# A nanobody at the helices of a MurR/RpiR regulator

A leucine sits on one of the target's helices, its hydrocarbon side chain flanked by an arginine and an aspartate. That mixture of grease and charge is our site, on a MurR/RpiR family transcriptional regulator from an unclassified Rhizobium. Every structure and binding effect here comes from computation, with nothing measured.

Here is the target, possibly a single domain of the protein: MVRAQSRLCAPKDLEAFRQMIATRLLVFPDRSERVARLALDRPEAIAFGTLQSVARECAVANTTVFRAAQAAGFDGFADFRMMFIRHVRSRHKEK

And here is the starting nanobody: QVQLQESGGGLVQPGGSLRLSCAASGTSSRLLFVGWYRQAPGKERELVASIIRNGRTYYAESVEGRFTISRDNVKNTLYLQMNSLKPEDTAMYYCRDFLGYSWGQGTQVTVSS

This is the structural model for those sequences.
């Protein structure tokens, strides 16, 4: 087995994101938990939001939102947000 | 901030049934992303069943069709109905918020003749 699934690999979609949290492959310490909870509860808030709007809603610093995106395996908020944008789009498309 | 207390474990014969309960104190919103986990001797904890905000559930393949997770947000209680129990279901069972870090004492389920 050469290729390993690390806890640093970003989830491919919201279902994987949720399952990785449930199985403890992703953990969100301290205030970054609030960002993860918003993302689970209202993914549209991430998809249609900005770093600043998400930080405001979670009552955390902007850097905490950035750190939460990194903890989920993304380079930053824009890449993290893209997973949620794809989720919203897939709900309008039959596969 | 949320405290979870498991109960309802015990000793049962193969084929028997048990209903586990998980009482939450604090805020009722803590039961929105919750699950049951188990740990058998010498093994890692594994997710057994979970339920999310909209009521969608997940079951591990080894328990699907035999176990049912349910939630009562009025009583702030999570349940796991376990039917057709097998010796391999023997484990300490825990309930947990997906994003929480603390584990309770658990409740022991032992399935043996």
């Amino acid at each position: 087995m050469v290729r390993a699934q690390s806890r640093l690999c970003a989830p491919k979609d919201l279902e994987a994101f949720r399952q990785m949290i449930a199985t403890r492959l992703l953990v969100f310490p301290d205030r970054s938990e609030r960002v993860a909870r918003l993302a689970l509860d209202r993914p549209e808030a991430i998809a249609f939001g900005t770093l600043q709007s998400v930080a405001r809603e979670c009552a955390v610093a902007n850097t905490t939102v950035f750190r939460a995106a990194q903890a989920a395996g993304f380079d930053g908020f824009a890449d993290f947000r893209m997973m949620f944008i794809r989720h919203v789009r897939s709900r309008h498309k039959e596969k | 901030q949320v405290q979870l207390q498991e109960s309802g474990g015990g000793l049962v014969q193969p084929g028997g049934s048990l209903r586990l309960s998980c009482a939450a104190s604090g805020t009722s919103s803590r039961l929105l992303f919750v699950g049951w986990y188990r740990q058998a001797p010498g093994k890692e904890r594994e997710l057994v069943a979970s339920i999310i905000r909209n009521g969608r559930t997940y079951y591990a393949e080894s328990v699907e069709g035999r176990f049912t997770i349910s939630r009562d947000n009025v009583k702030n209680t999570l349940y796991l109905q376990m039917n057709s129990l097998k010796p391999e279901d023997t484990a300490m069972y825990y309930c947990r918020d997906f994003l929480g870090y603390s584990w309770g004492q658990g409740t022991q389920v032992t399935v043996s003749s």

Numbering runs sequentially along each chain, without an antibody scheme. Our leucine is target Leu40, and the nanobody's Phe33 and Leu99 rest against it. Substitutions are always in the nanobody, and each mutant is built on and compared with the baseline, the best design so far.

## Around target Leu40

We begin with Phe33 to Glu in CDR1 and Tyr58 to Trp in CDR2. Their predicted effect on binding is severely detrimental. Phe33 covers target Leu40, Tyr58 only grazes target Gln19, and the mutant has no reliable pose. A carboxylate is a poor partner for leucine, but this pair cannot separate the substitutions.

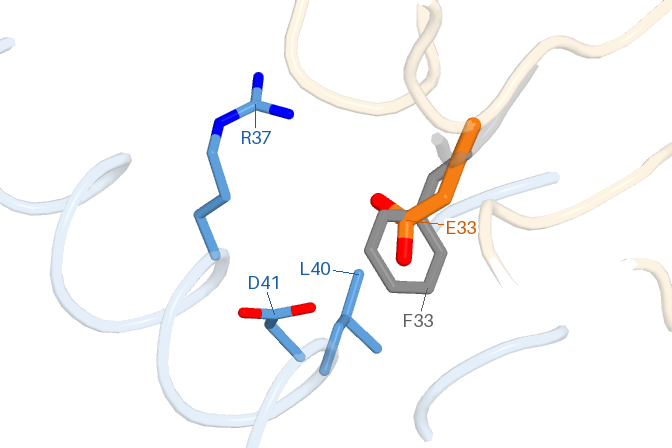
Phe33 to Glu, overlaid on the baseline pose near target Arg37, Leu40 and Asp41, with the old side chain gray, the new one orange and target residues blue. In every panel, a dashed line is a polar contact in that particular model; the description keeps to bonds found in a majority of the models.

In the mutant combining Phe33 to Val with Leu99 to Asn in CDR3, predicted recognition is far poorer. Leu99 ordinarily nestles against target Ile21, Ala36, Arg37 and Leu40. Shrinking one hydrophobic side chain and making the other polar leaves no credible complex, perhaps because too little covers this patch.

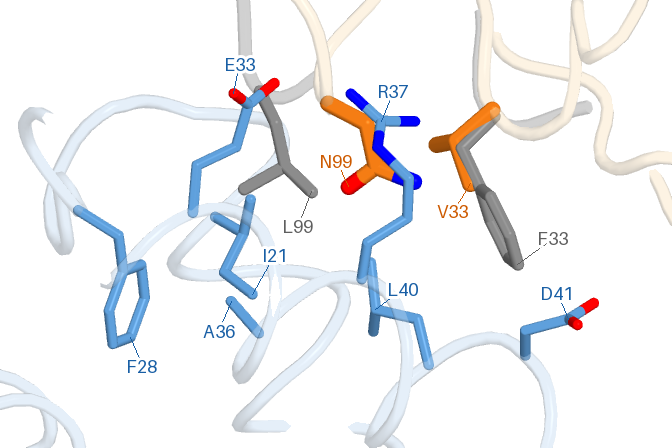
Leu99 to Asn and Phe33 to Val, overlaid on the baseline pose near target Ile21, Ala36, Arg37 and Leu40.

## The CDR2 and CDR3 edges

Should Asn54 to Lys in CDR2 and Tyr101 to His in CDR3 be adopted, we expect the target to be held more tightly. Position 54 makes no lasting contact before or after. His101 keeps the tyrosine's packing on target Pro29 and trades a hydrogen bond with the Phe28 backbone for one with Glu33. That bond may help, though neither substitution is isolated. Both enter the baseline.

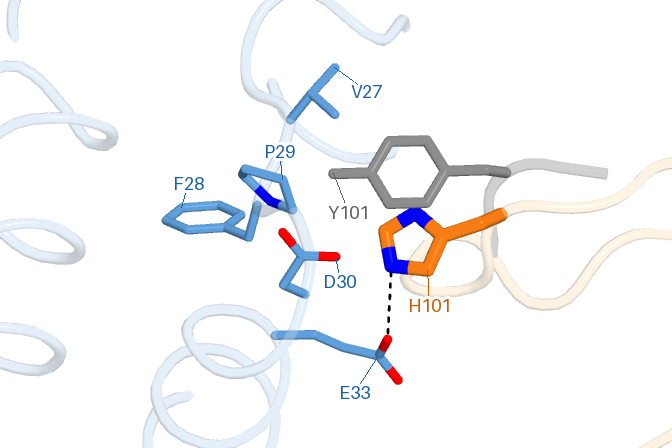
Tyr101 to His beside target Phe28, Pro29 and Glu33.

Next we compute Ile52 to Leu and Arg56 to His, both in CDR2, with His101 back to Tyr, and the outcome is positive for binding. Leu52 packs on target Arg18 as isoleucine did. Arg56 only brushed target Glu15, whereas His56 hydrogen-bonds to Glu15 and Arg18 and leans on the latter, a plausible source of the gain.

Elsewhere, the nanobody's Arg96 gains packing on target Arg24. Tyr101 makes no steady contact, Asp97 loses its salt bridge to target Arg37, and Leu99 leaves target Ala36. All three substitutions carry forward.

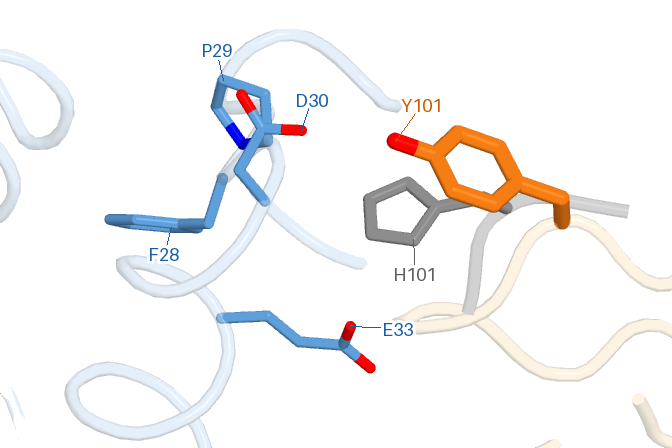
His101 to Tyr near target Phe28, Pro29 and Glu33.

## The central patch and its border

The predicted verdict on Phe33 to Gln is sharply reduced binding. In this baseline, the ring spans target Arg18, Ile21, Ala22 and Leu40. Glutamine yields no dependable pose, presumably because a polar amide cannot replace that broad nonpolar face.

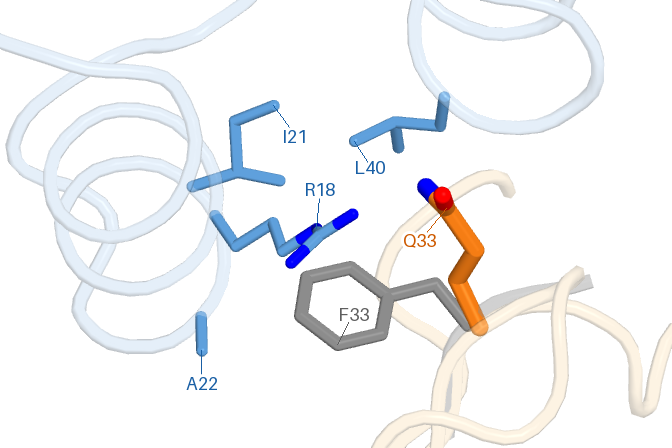
Phe33 to Gln, overlaid on the baseline pose by target Arg18, Ile21, Ala22 and Leu40.

The modelled effect of Phe98 to Arg, in CDR3, is strongly detrimental. Phe98 lies against target Ala22, and with arginine no convincing arrangement emerges. Alanine's methyl group offers nothing to a charge, which may explain the loss.

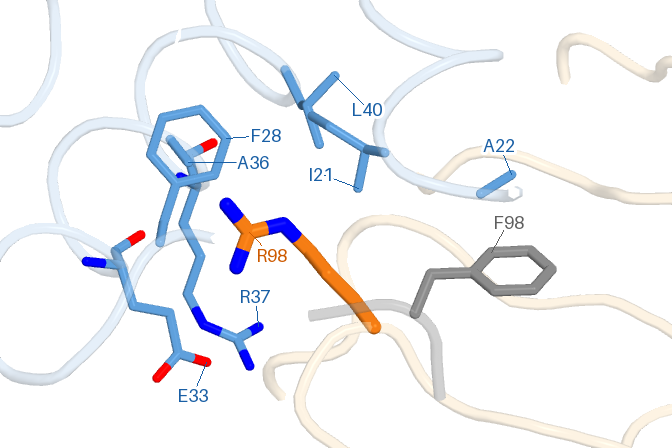
Phe98 to Arg, overlaid on the baseline pose near target Ile21 and Ala22.

With Lys54 to Ser and Tyr58 to Leu, predicted recognition is much poorer. By now Lys54 hydrogen-bonds to the backbone of target Asp41, and Tyr58 packs on target Gln19. The mutant's placement is uncertain, and either the shorter reach or the missing ring could be responsible.

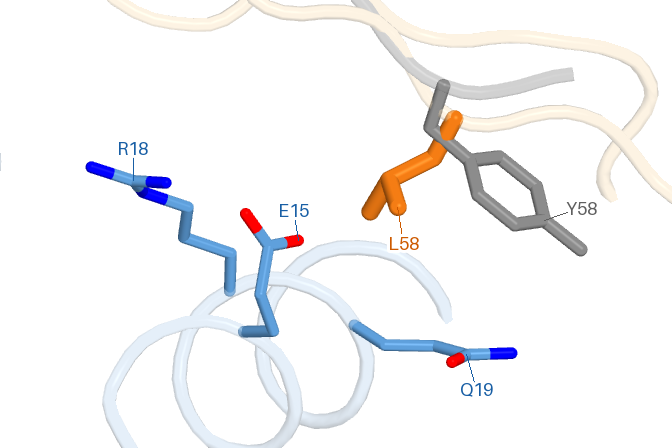
Tyr58 to Leu beside target Glu15, Arg18 and Gln19.

Should we adopt Phe33 to Leu, the predicted grip becomes far weaker. Leucine is hydrophobic too, yet no trustworthy pose remains. Bridging target Arg18, Ile21, Ala22 and Leu40 seems to need the ring's size or flatness.

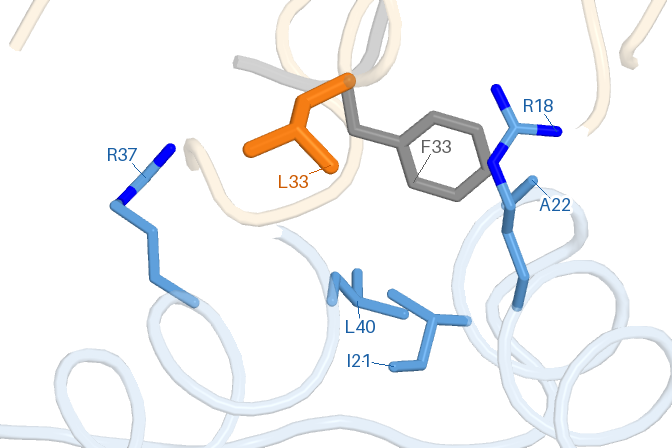
Phe33 to Leu among target Arg18, Ile21, Ala22 and Leu40.

Now take Phe33 to Val, His56 to Arg and Leu99 to Gly; the computed outcome is heavily negative for binding. Together they remove the central ring, the histidine bonded to target Glu15 and Arg18, and the side chain covering target Ile21, Arg37 and Leu40. No reliable complex forms, and we cannot apportion the loss.

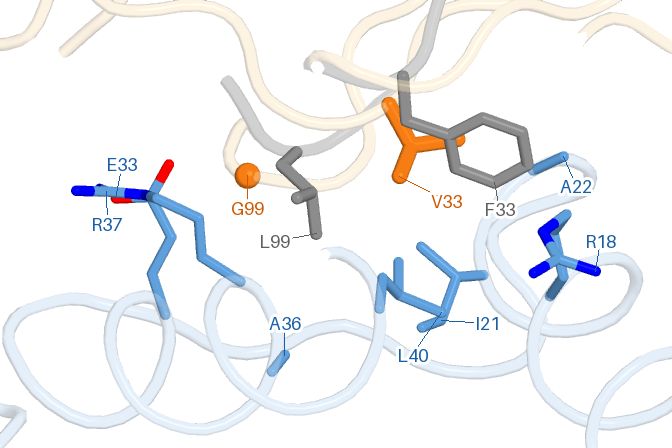
Phe33 to Val and Leu99 to Gly near target Ile21, Ala22, Arg37 and Leu40.

For Phe33 to Ile, the predicted verdict is greatly reduced binding. Like leucine, isoleucine gives no settled pose, reinforcing the inference that hydrophobicity alone cannot replace the ring between target Ala22 and Leu40.

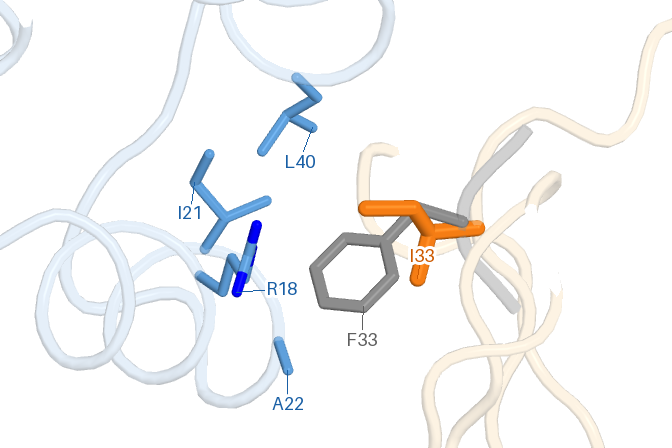
Phe33 to Ile, overlaid on the baseline pose by target Arg18, Ile21, Ala22 and Leu40.

The computed effect of Ser50 to Gln in CDR2, with Arg96 to Gln in CDR3, is markedly detrimental. Ser50 skims target Gln19, while Arg96 packs on target Arg24 despite their like charges. The mutant has no clear placement. Crowding at position 50 or lost packing at 96 might outweigh any relief from repulsion.

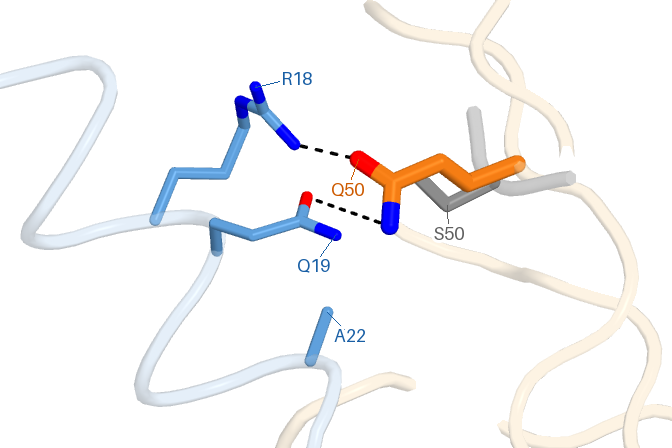
Ser50 to Gln near target Arg18, Gln19 and Ala22.

In the Leu99 to Phe mutant, predicted recognition is better. The ring keeps leucine's contacts with target Ile21, Arg37 and Leu40 and extends to Glu33 and Ala36. The nanobody's Leu52 also reaches target Leu40. A larger nonpolar surface appears to fill this patch more completely, and Phe99 joins the baseline.

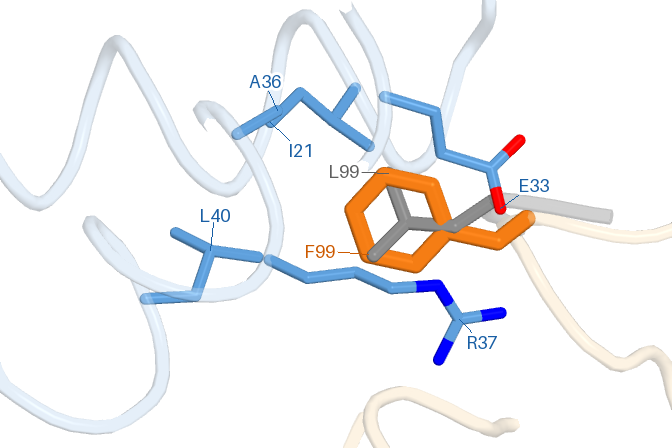
Leu99 to Phe against target Ile21, Glu33, Ala36, Arg37 and Leu40.

## Along target Glu15 and Gln19

Should Arg30 to Ile in CDR1 and Ser50 to Arg be adopted, we expect a much weaker hold. Neither original residue touches the target steadily, so lost contacts do not explain why no credible pose survives. Position 50 may lack room, as with glutamine, but neither enlargement is tested alone.

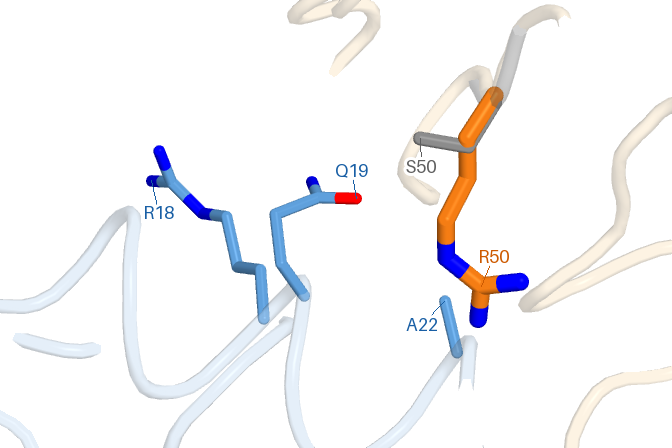
Ser50 to Arg, overlaid on the baseline pose near target Arg18, Gln19 and Ala22.

We compute Tyr58 to Trp by itself, and the outcome is positive for binding. The wider indole keeps the packing on target Gln19 and adds Glu15, plausibly lying along their methylene groups. The nanobody's Phe98 and Gly100 also gain backbone hydrogen bonds to target Arg24. Trp58 enters the baseline, and in hindsight Glu33 looks like the liability in our first mutant.

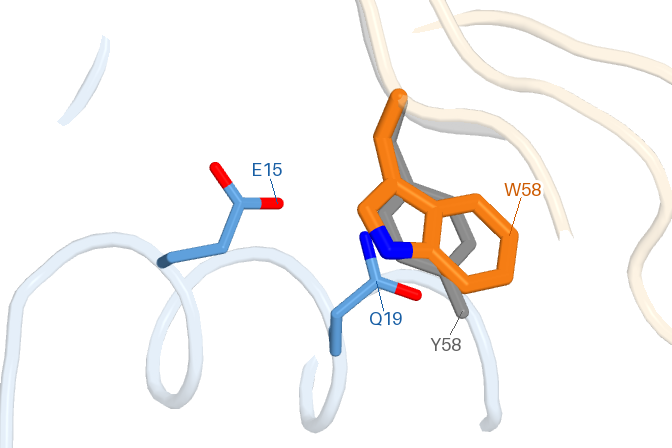
Tyr58 to Trp beside target Glu15 and Gln19.

## Across the three loops

The predicted verdict on Leu32 to Ala in CDR1, Phe98 to Met and Phe99 to Pro is steeply reduced binding. Leu32 rests on target Arg37 and Asp41, while the two rings cover target Ala22 and the Leu40 patch. The mutant finds no dependable pose. Lost bulk could account for this, as could proline reshaping CDR3.

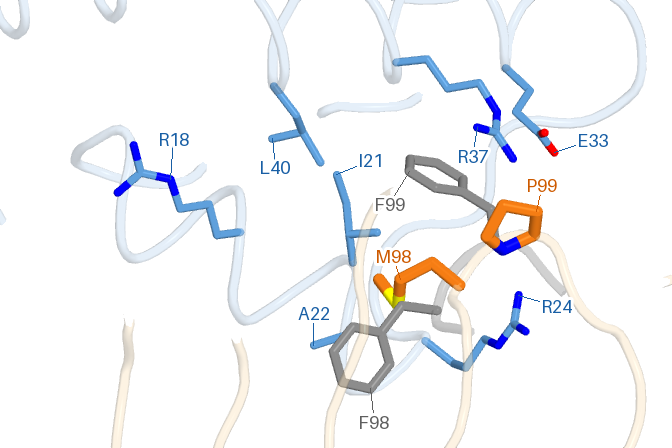
Phe99 to Pro and Phe98 to Met, overlaid on the baseline pose near target Ile21, Ala22, Arg24 and Leu40.

The modelled effect of Leu52 to Glu, His56 to Gln and Trp58 to Gln is very detrimental. Glu52 still packs on target Arg18 and adds a salt bridge to it, but leaves Leu40. Gln56 loses histidine's contacts, and Gln58 replaces the indole's packing with a hydrogen bond to target Glu15.

Meanwhile, Leu32 disengages, Phe33 shifts from target Arg18 toward Asp41, and Lys54 nears the like-charged target Arg91. Asp97 regains its salt bridge to target Arg37, but the added polar bonds apparently cannot repay these losses.

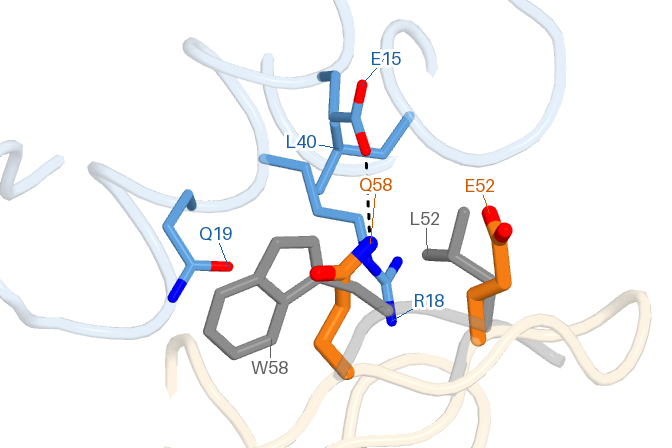
Trp58 to Gln and Leu52 to Glu near target Glu15, Arg18, Gln19 and Leu40.

With Leu32 to Gly, Arg53 to Lys in CDR2 and Tyr101 to Phe, predicted recognition is far poorer. Gly32 gives up leucine's packing and only grazes target Arg37. Lys53 keeps the charge but loses arginine's salt bridge to target Asp41. Position 101 brushes target Arg24 either way. Framework Leu47 also leaves target Ala22 and Thr23, while Asp97 again pairs with target Arg37. The losses around Asp41 are a plausible cause, though no substitution is isolated.

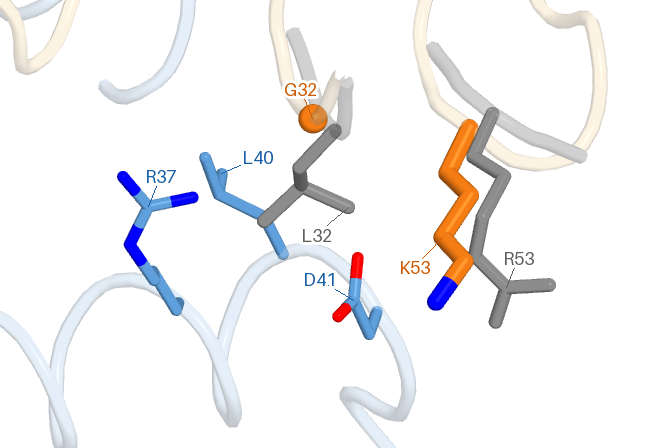
Leu32 to Gly and Arg53 to Lys beside target Arg37, Leu40 and Asp41.

## What this target wants

The best design carries Leu52, Lys54, His56, Trp58 and Phe99, with Tyr101 restored. Its modelled interface is confident, and its predicted binding is far better than at the start.

Here is its sequence: QVQLQESGGGLVQPGGSLRLSCAASGTSSRLLFVGWYRQAPGKERELVASILRKGHTWYAESVEGRFTISRDNVKNTLYLQMNSLKPEDTAMYYCRDFFGYSWGQGTQVTVSS

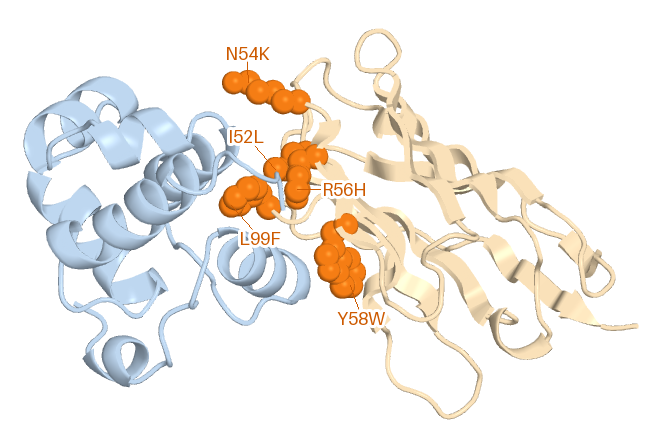
The final complex, with the target pale blue, the nanobody pale orange and side chains that differ from the start as orange spheres.

The predictions favor an aromatic center: Phe33 and Phe99 over target Ile21 and Leu40, Phe98 on target Ala22, and Trp58 along target Glu15 and Gln19. Single substitutions support each of these. Leu32, Leu47 and Leu52 add hydrophobic packing around them.

At the rim, with less direct evidence, they favor His56 bonding to target Glu15 and Arg18, Arg53 pairing with target Asp41, and Lys54 reaching that residue's backbone. Framework Tyr37 bonds to the target's Ala22 backbone, and the CDR3 backbone to target Arg24.

They argue against smaller or polar residues at 33, arginine at 98 and, more tentatively, bulk at 50. Above all, they discourage trading close packing for an extra salt bridge or hydrogen bond.